# Side-chain edits in a minibinder against an RsbU N-terminal domain

A phenylalanine projecting from a helix of the target lay where the first, third and fourth helices of a 92-residue minibinder converged. The target was a bacterial phosphoserine phosphatase RsbU N-terminal domain-containing protein, possibly a single domain of it.

Target sequence: MEKTGLCYEYVDLLRDYLESPEELDLYNASLLGKEFIRKGIGPEDIIEMHYKSIRKIFEEICPADEKDAFLKSFRILLEVMMAYGMAYKHYLDSVVPGSGR

Starting binder: MKDIEKAILPVLYSALYIVYYFASPDASDVAEALEALSGGNGDVVETPYDAYEAAMEQLEQFLDDDDSVDILENFEDVVEKATEALRKARRR

Co-folded model of the target and the binder:
Amino acid sequence: MEKTGLCYEYVDLLRDYLESPEELDLYNASLLGKEFIRKGIGPEDIIEMHYKSIRKIFEEICPADEKDAFLKSFRILLEVMMAYGMAYKHYLDSVVPGSGR
Amino acid sequence: MKDIEKAILPVLYSALYIVYYFASPDASDVAEALEALSGGNGDVVETPYDAYEAAMEQLEQFLDDDDSVDILENFEDVVEKATEALRKARRR
């Protein structure tokens, strides 16, 4: 199922970012944000997914500095939400009839 | 609402504000929820990114000041509150 598959992708992305932050991770976050809009996943579901991912990662890795990992994790959430919002705006602009576009 | 929750929630709502700011639905419902949960008005926030940066700075400072906080337990609690508030705001 697509929602379950996206949960796995979110966890994997976040784990990779927290273990070794790279610019590619931010690009992949933006791709995932666009996929969320395509799949009809709401932003409240994304926030819940972020929490569940953090819980799973902390249980797996037990980071030496939970504070630092927690704070860094929001960079991924930010990238996802920016891509989500921009893609949603683009989608709305393309389906709004009579706009003179 | 616990002090740690008051520090985390603005980060979540600023991320939500980013979504609705670009999408141009009625962002006032989300901004109103953010203002209510932040305990009114601290500083004037001009953009969702400014709100995010301010929220992250406050959260980091809170966590630096209080080493005893159970991050995961409180994050779970605030996520439940944030998502319920958002769903309520969107239903109108």
């Amino acid at each position: 199922m697509e929602k379950t598959g996206l949960c796995y992708e979110y966890v994997d992305l976040l784990r990779d970012y927290l273990e070794s932050p790279e610019e590619l991770d931010l690009y992949n976050a933006s791709l995932l944000g666009k996929e969320f809009i395509r799949k009809g996943i709401g932003p409240e579901d994304i926030i819940e997914m972020h929490y569940k991912s953090i819980r799973k990662i902390f249980e797996e890795i037990c980071p030496a500095d939970e504070k630092d990992a927690f704070l860094k994790s929001f960079r991924i959430l930010l990238e996802v939400m920016m891509a989500y919002g921009m893609a949603y705006k683009h989608y709305l602009d393309s389906v709004v009839p009579g706009s003179g576009r | 609402m616990k002090d740690i929750e008051k520090a985390i929630l603005p980060v979540l709502y600023s991320a939500l504000y980013i979504v609705y700011y670009f999408a141009s639905p009625d962002a006032s419902d989300v901004a109103e929820a953010l203002e209510a949960l932040s305990g009114g008005n601290g500083d004037v926030v001009e953009t969702p990114y400014d709100a995010y940066e301010a929220a992250m700075e406050q959260l980091e400072q809170f966590l630096d000041d209080d080493d005893s906080v159970d991050i995961l337990e409180n994050f779970e609690d605030v996520v439940e509150k944030a998502t319920e508030a958002l769903r309520k705001a969107r239903r109108r």

Binding was never measured, and every structure and outcome described here is a computed prediction. Each variant was built on, and compared with, the incumbent, meaning the best design up to that point. All edited residues belong to the binder.

## Helix 4 and the start of helix 1

The first variant carried T83V in helix 4, where the threonine rested against target E44. It came out ahead in the prediction and became the incumbent. Valine kept the same contact. It resembles threonine in shape but has a methyl in place of the hydroxyl, which may better suit the aliphatic stem of the glutamate.

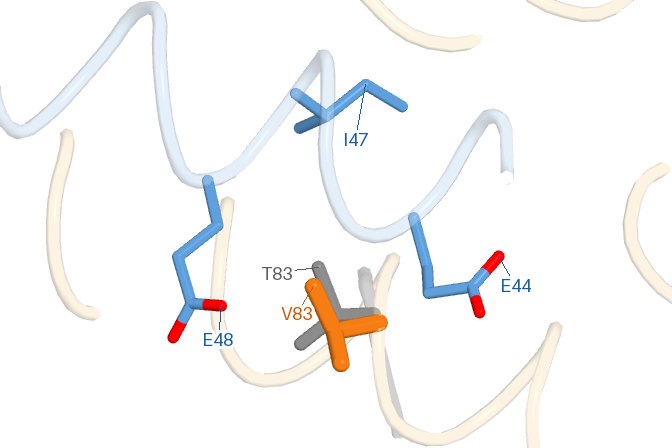
T83V beside target E44, I47 and E48, with the old side chain gray, the new one orange and target residues blue. Dashes in these pictures mark polar contacts in a single prediction; a bond that most other predictions lack is treated as absent in the text.

F75L altered a helix 4 ring seated among target H50, Y51, F70 and F74. The variant was a far poorer predicted binder. Leucine reached only Y51 and F70, and a new salt bridge from binder E76 to target R55 did not compensate. This aromatic pocket probably needs the size and flat face of a ring.

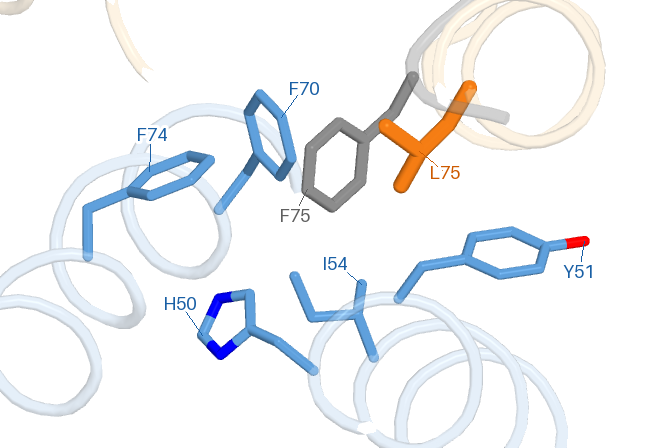
F75L among target H50, Y51, I54, F70 and F74.

In helix 1, I8F replaced an isoleucine that touched target F70. The edit was expected to hurt. The phenylalanine found no stable partner, while binder I18 lost target L78 and binder L72 lost target I54, suggesting that the bulkier side chain disturbed how the helices sat.

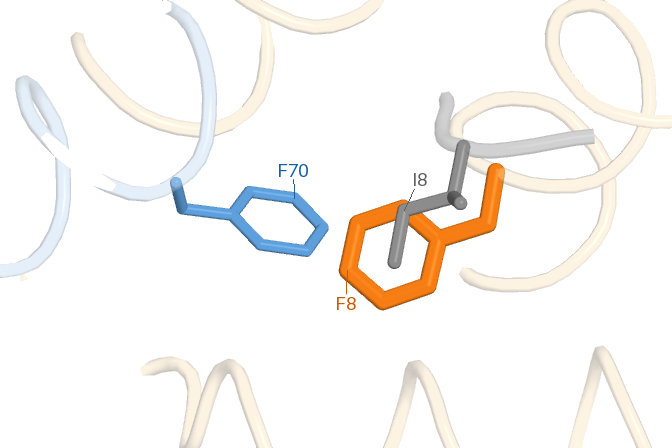
I8F near target F70.

## Helices 1 and 3 along the hydrophobic face

A15L+Q58N+A82V combined an edit at a helix 1 alanine lying against target L77 with edits at helix 3 and helix 4 positions that had no lasting target contact. This was a better predicted binder, and all three edits were carried forward. L15 spanned target L77 and L78, and V82 grazed target I47, although binder I18 gave up target L78 and M81. Fuller hydrophobic coverage by L15 is a plausible cause, but no edit was tested alone.

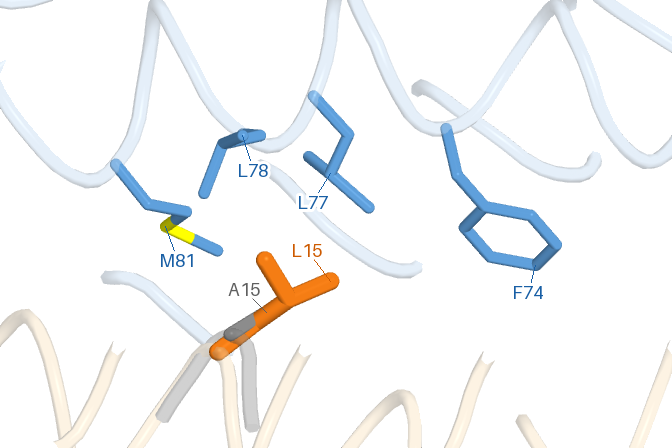
A15L with target F74, L77, L78 and M81.

E57R reversed the charge of a helix 3 residue that did not engage the target. The prediction was essentially unchanged, and the incumbent stayed. Arginine also found no partner, so its charge presumably lay too far from the interface to matter.

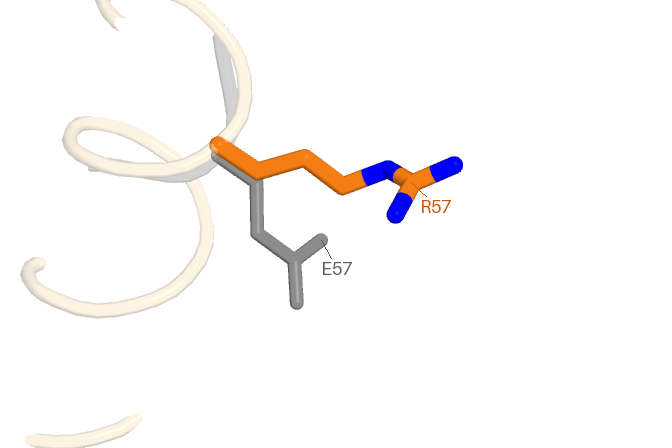
E57R, with no target residue near enough to be drawn.

## Helices 3 and 4 around the aromatic pocket

L59F+L72F enlarged two leucines, the first touching target L71 and the second target I54, R55 and F58. The pair came out far behind in the prediction. Both rings reached target F70, but position 72 lost R55, and binder Y52 and M56 lost target F74 and L71, respectively. Crowding around F70 may have displaced helix 3, though either edit could have been responsible.

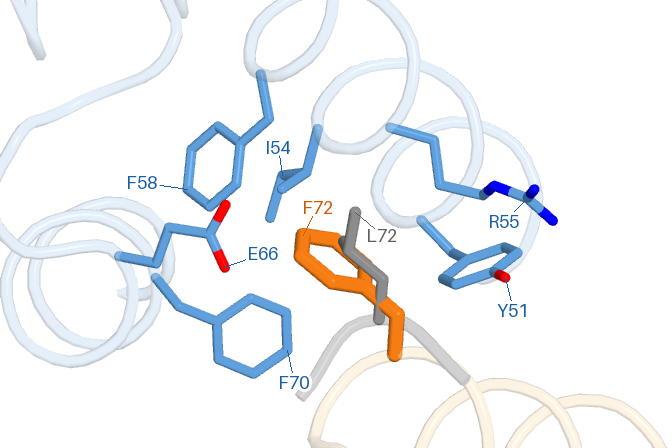
L72F with target residues including I54, R55, F58 and F70.

E60Y+L63I+F75N changed the pocket phenylalanine together with two helix 3 residues. E60 had touched target L71, while L63 lay against target K67, F70 and L71 and made a backbone hydrogen bond with K67. Predicted binding was far poorer. The binder could not be placed reliably, so no new contacts could be read. Putting a small polar residue into the aromatic pocket is a likely contributor, given the earlier result with F75L.

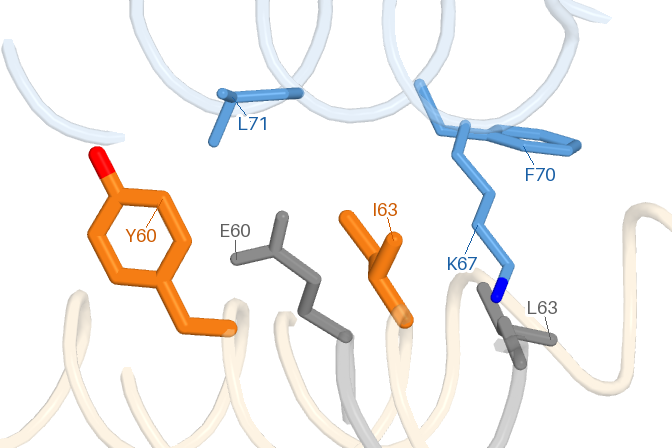
L63I and E60Y beside target K67, F70 and L71.

## Helix 4 and the acidic edge

Toward the end of helix 4, L86Y replaced a leucine resting on target E44. It came out about level in the prediction and was not kept. Tyrosine retained E44 and added target P43, and binder V79 gained target E48. This edge apparently had room for a ring, but extra contact did not in itself improve the design.

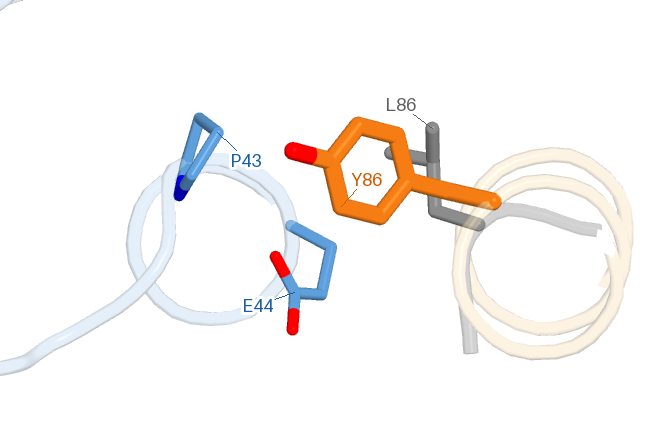
L86Y next to target P43 and E44.

L72R+V83K+L86R placed positive charges along helix 4, where L72 had met target I54, R55 and F58, and V83 and L86 had met target E44. Together the edits were expected to hurt. R72, K83 and R86 formed salt bridges with target E66, E48 and E44, respectively, but position 72 lost I54 and R55, and binder V79 lost target I47. Salt bridges exposed to water often contribute little, and these probably failed to repay the lost packing.

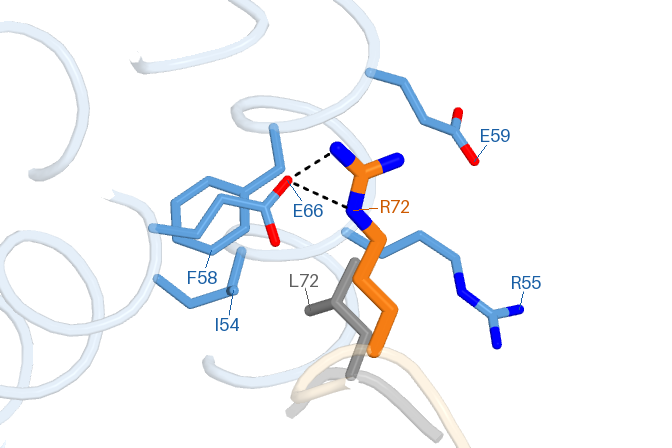
L72R with target I54, R55, F58, E59 and E66.

## The methionine patch and the flanks of the pocket

In Y49H+E76M, the helix 3 tyrosine had lain against target L78, and the helix 4 glutamate had been hydrogen-bonded to target Y51. The variant fell far behind in the prediction. H49 only brushed target M82, while M76 touched target Y51 and R55 without the hydrogen bond. Binder L12 and L16 also parted from target I47. Losing either the tyrosine packing or the hydrogen bond could explain the decline.

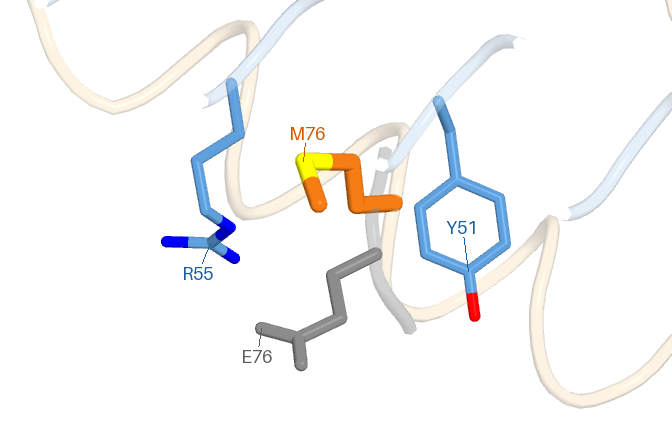
E76M beside target Y51 and R55.

I18M+I71Q changed a helix 1 isoleucine touching target M82 and a helix 4 isoleucine set against target E66, K67 and F70. The result was a much poorer predicted binder. M18 added target L78, but Q71 held no steady contact, and its neighbor L72 lost target R55 and F58. A polar residue may have loosened this end of helix 4, although a cost from the methionine was not excluded.

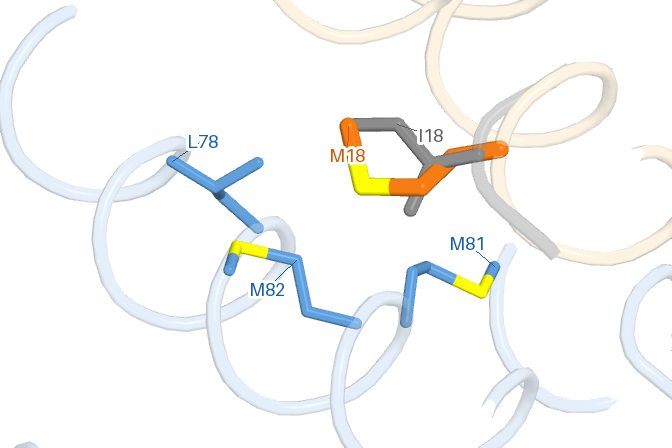
I18M with target L78, M81 and M82.

I18V+E46L shortened the same isoleucine beside target M82 and replaced a loop glutamate that had no target partner. The pair was expected to help, and it became the incumbent. V18 touched both target M81 and M82, L46 stayed off the target, and target P43 exchanged binder L16 for binder L86. The smaller valine may have let helix 1 settle against the methionines, but an indirect effect of the loop edit is also possible.

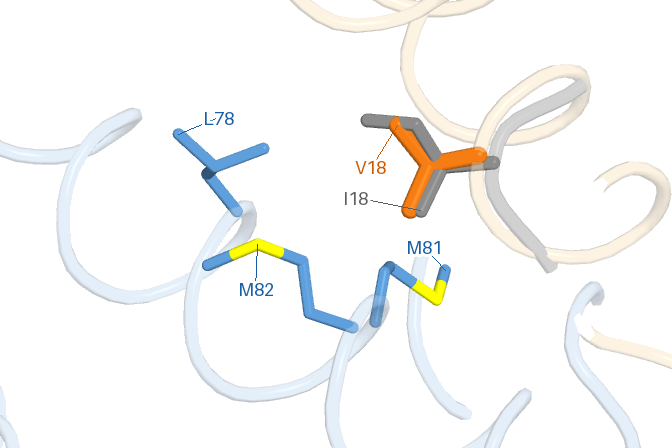
I18V with target L78, M81 and M82.

## The central leucines and the helices around them

I8V+L15W+Y52F edited residues along the hydrophobic face: I8 had grazed target F70, L15 had covered target L77 and L78, and Y52 had met target F74 and L78. The prediction put this variant far behind. V8 made no stable contact and F52 kept the partners of the tyrosine, whereas W15 left L78 and extended to target P43, I47 and M81. Binder L16 lost target I47, and binder R87 lost its salt bridge to target D45. Tryptophan may have acted as a wedge, though its effect was not isolated.

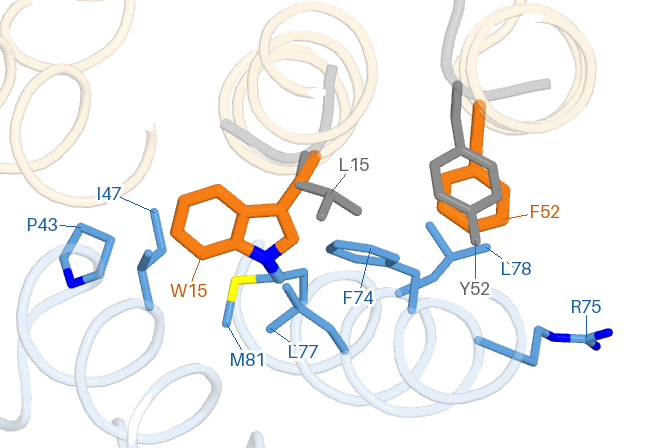
L15W and Y52F with target residues including P43, I47, F74, L77, L78 and M81.

S38L+Y52F again removed the hydroxyl from the helix 3 tyrosine beside target F74 and L78, this time with an edit at a helix 2 serine outside the interface. It was a poorer predicted binder. F52 retained both partners, L38 gained none, and binder L86 lost target P43. The contacts do not clearly explain the result or show which edit caused it.

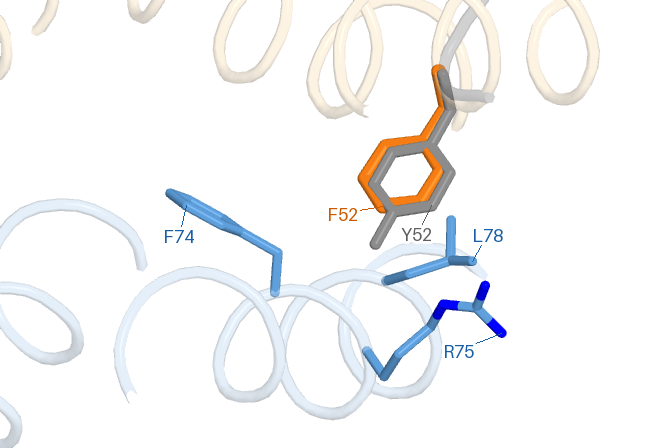
Y52F near target F74, R75 and L78.

L37A trimmed a helix 2 leucine that had no steady contact with the target. The variant came out behind in the prediction. Alanine likewise stayed clear of the target, and the only contact lost was between binder L86 and target P43. The leucine may support the binder's own fold, something the interface contacts cannot establish.

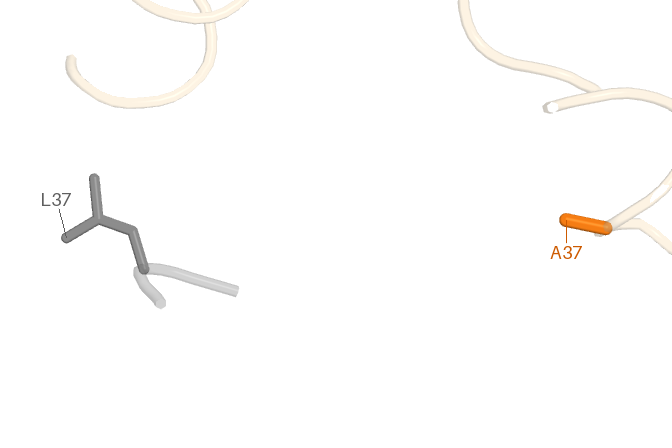
L37A, with the old binder laid onto the new pose and no target residue near enough to be drawn.

L15D+L72V+R90Y replaced the leucine on target L77 and L78, the leucine on target I54, R55 and F58, and a helix 4 arginine salt-bridged to target E44. The combination was expected to hurt. D15 lay against target L77 and M81, V72 no longer reached I54, and Y90 touched E44 without pairing its charge. A carboxylate on a hydrophobic surface, a shorter side chain and a lost salt bridge could each have contributed.

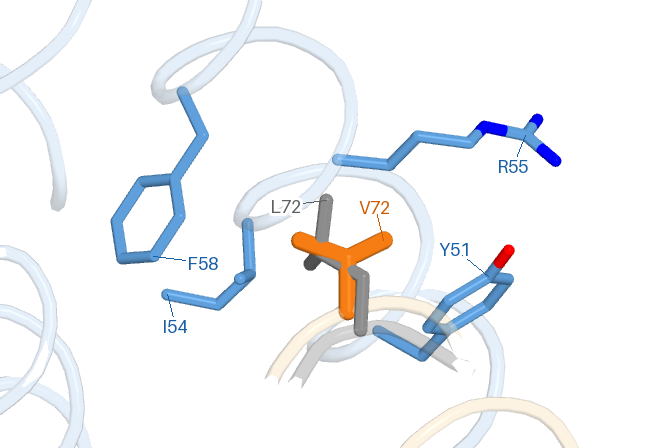
L72V with target Y51, I54, R55 and F58.

## The interface as a whole

The best design carried A15L+I18V+E46L+Q58N+A82V+T83V. It was a far better predicted binder than the starting design, and its interface was modelled with confidence.

Final binder: MKDIEKAILPVLYSLLYVVYYFASPDASDVAEALEALSGGNGDVVLTPYDAYEAAMENLEQFLDDDDSVDILENFEDVVEKVVEALRKARRR

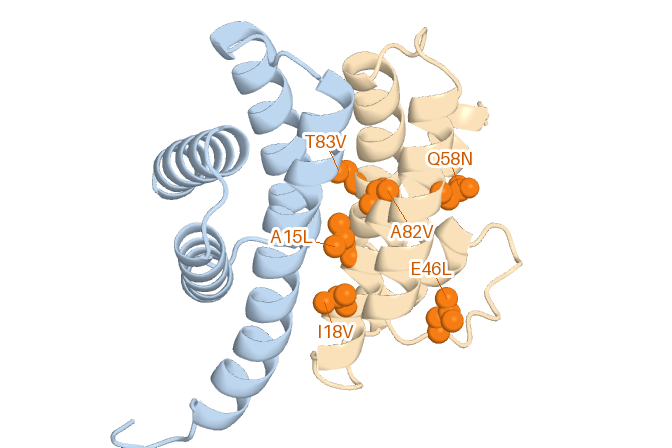
The final complex, with the target pale blue, the binder pale orange and side chains that differ from the start as orange spheres.

The predictions favored a largely hydrophobic binder surface with closely matched side-chain sizes. The clearest preference was for phenylalanine at binder position 75, within target H50, Y51, F70 and F74. Leucine at 15 and valine at 18 suited the target's L77, L78, M81 and M82, while binder Y49, Y52, L59, L63, I71 and L72 completed the nonpolar contact. Evidence for these latter positions came only from combined edits.

At the polar margins, the favored design kept binder E76 hydrogen-bonded to target Y51, and binder R87 and R90 paired with the acidic patch of target E44, D45 and E48. Even beside that patch, valine was preferred to threonine at binder position 83.

The predictions argued against shrinking binder F75, placing a ring at position 8, or trimming L37 despite its lying outside the interface. With less certainty, they disfavored tryptophan or aspartate at 15, a polar residue at 71, larger, smaller or charged replacements for L72, and new salt bridges gained at the expense of hydrophobic packing.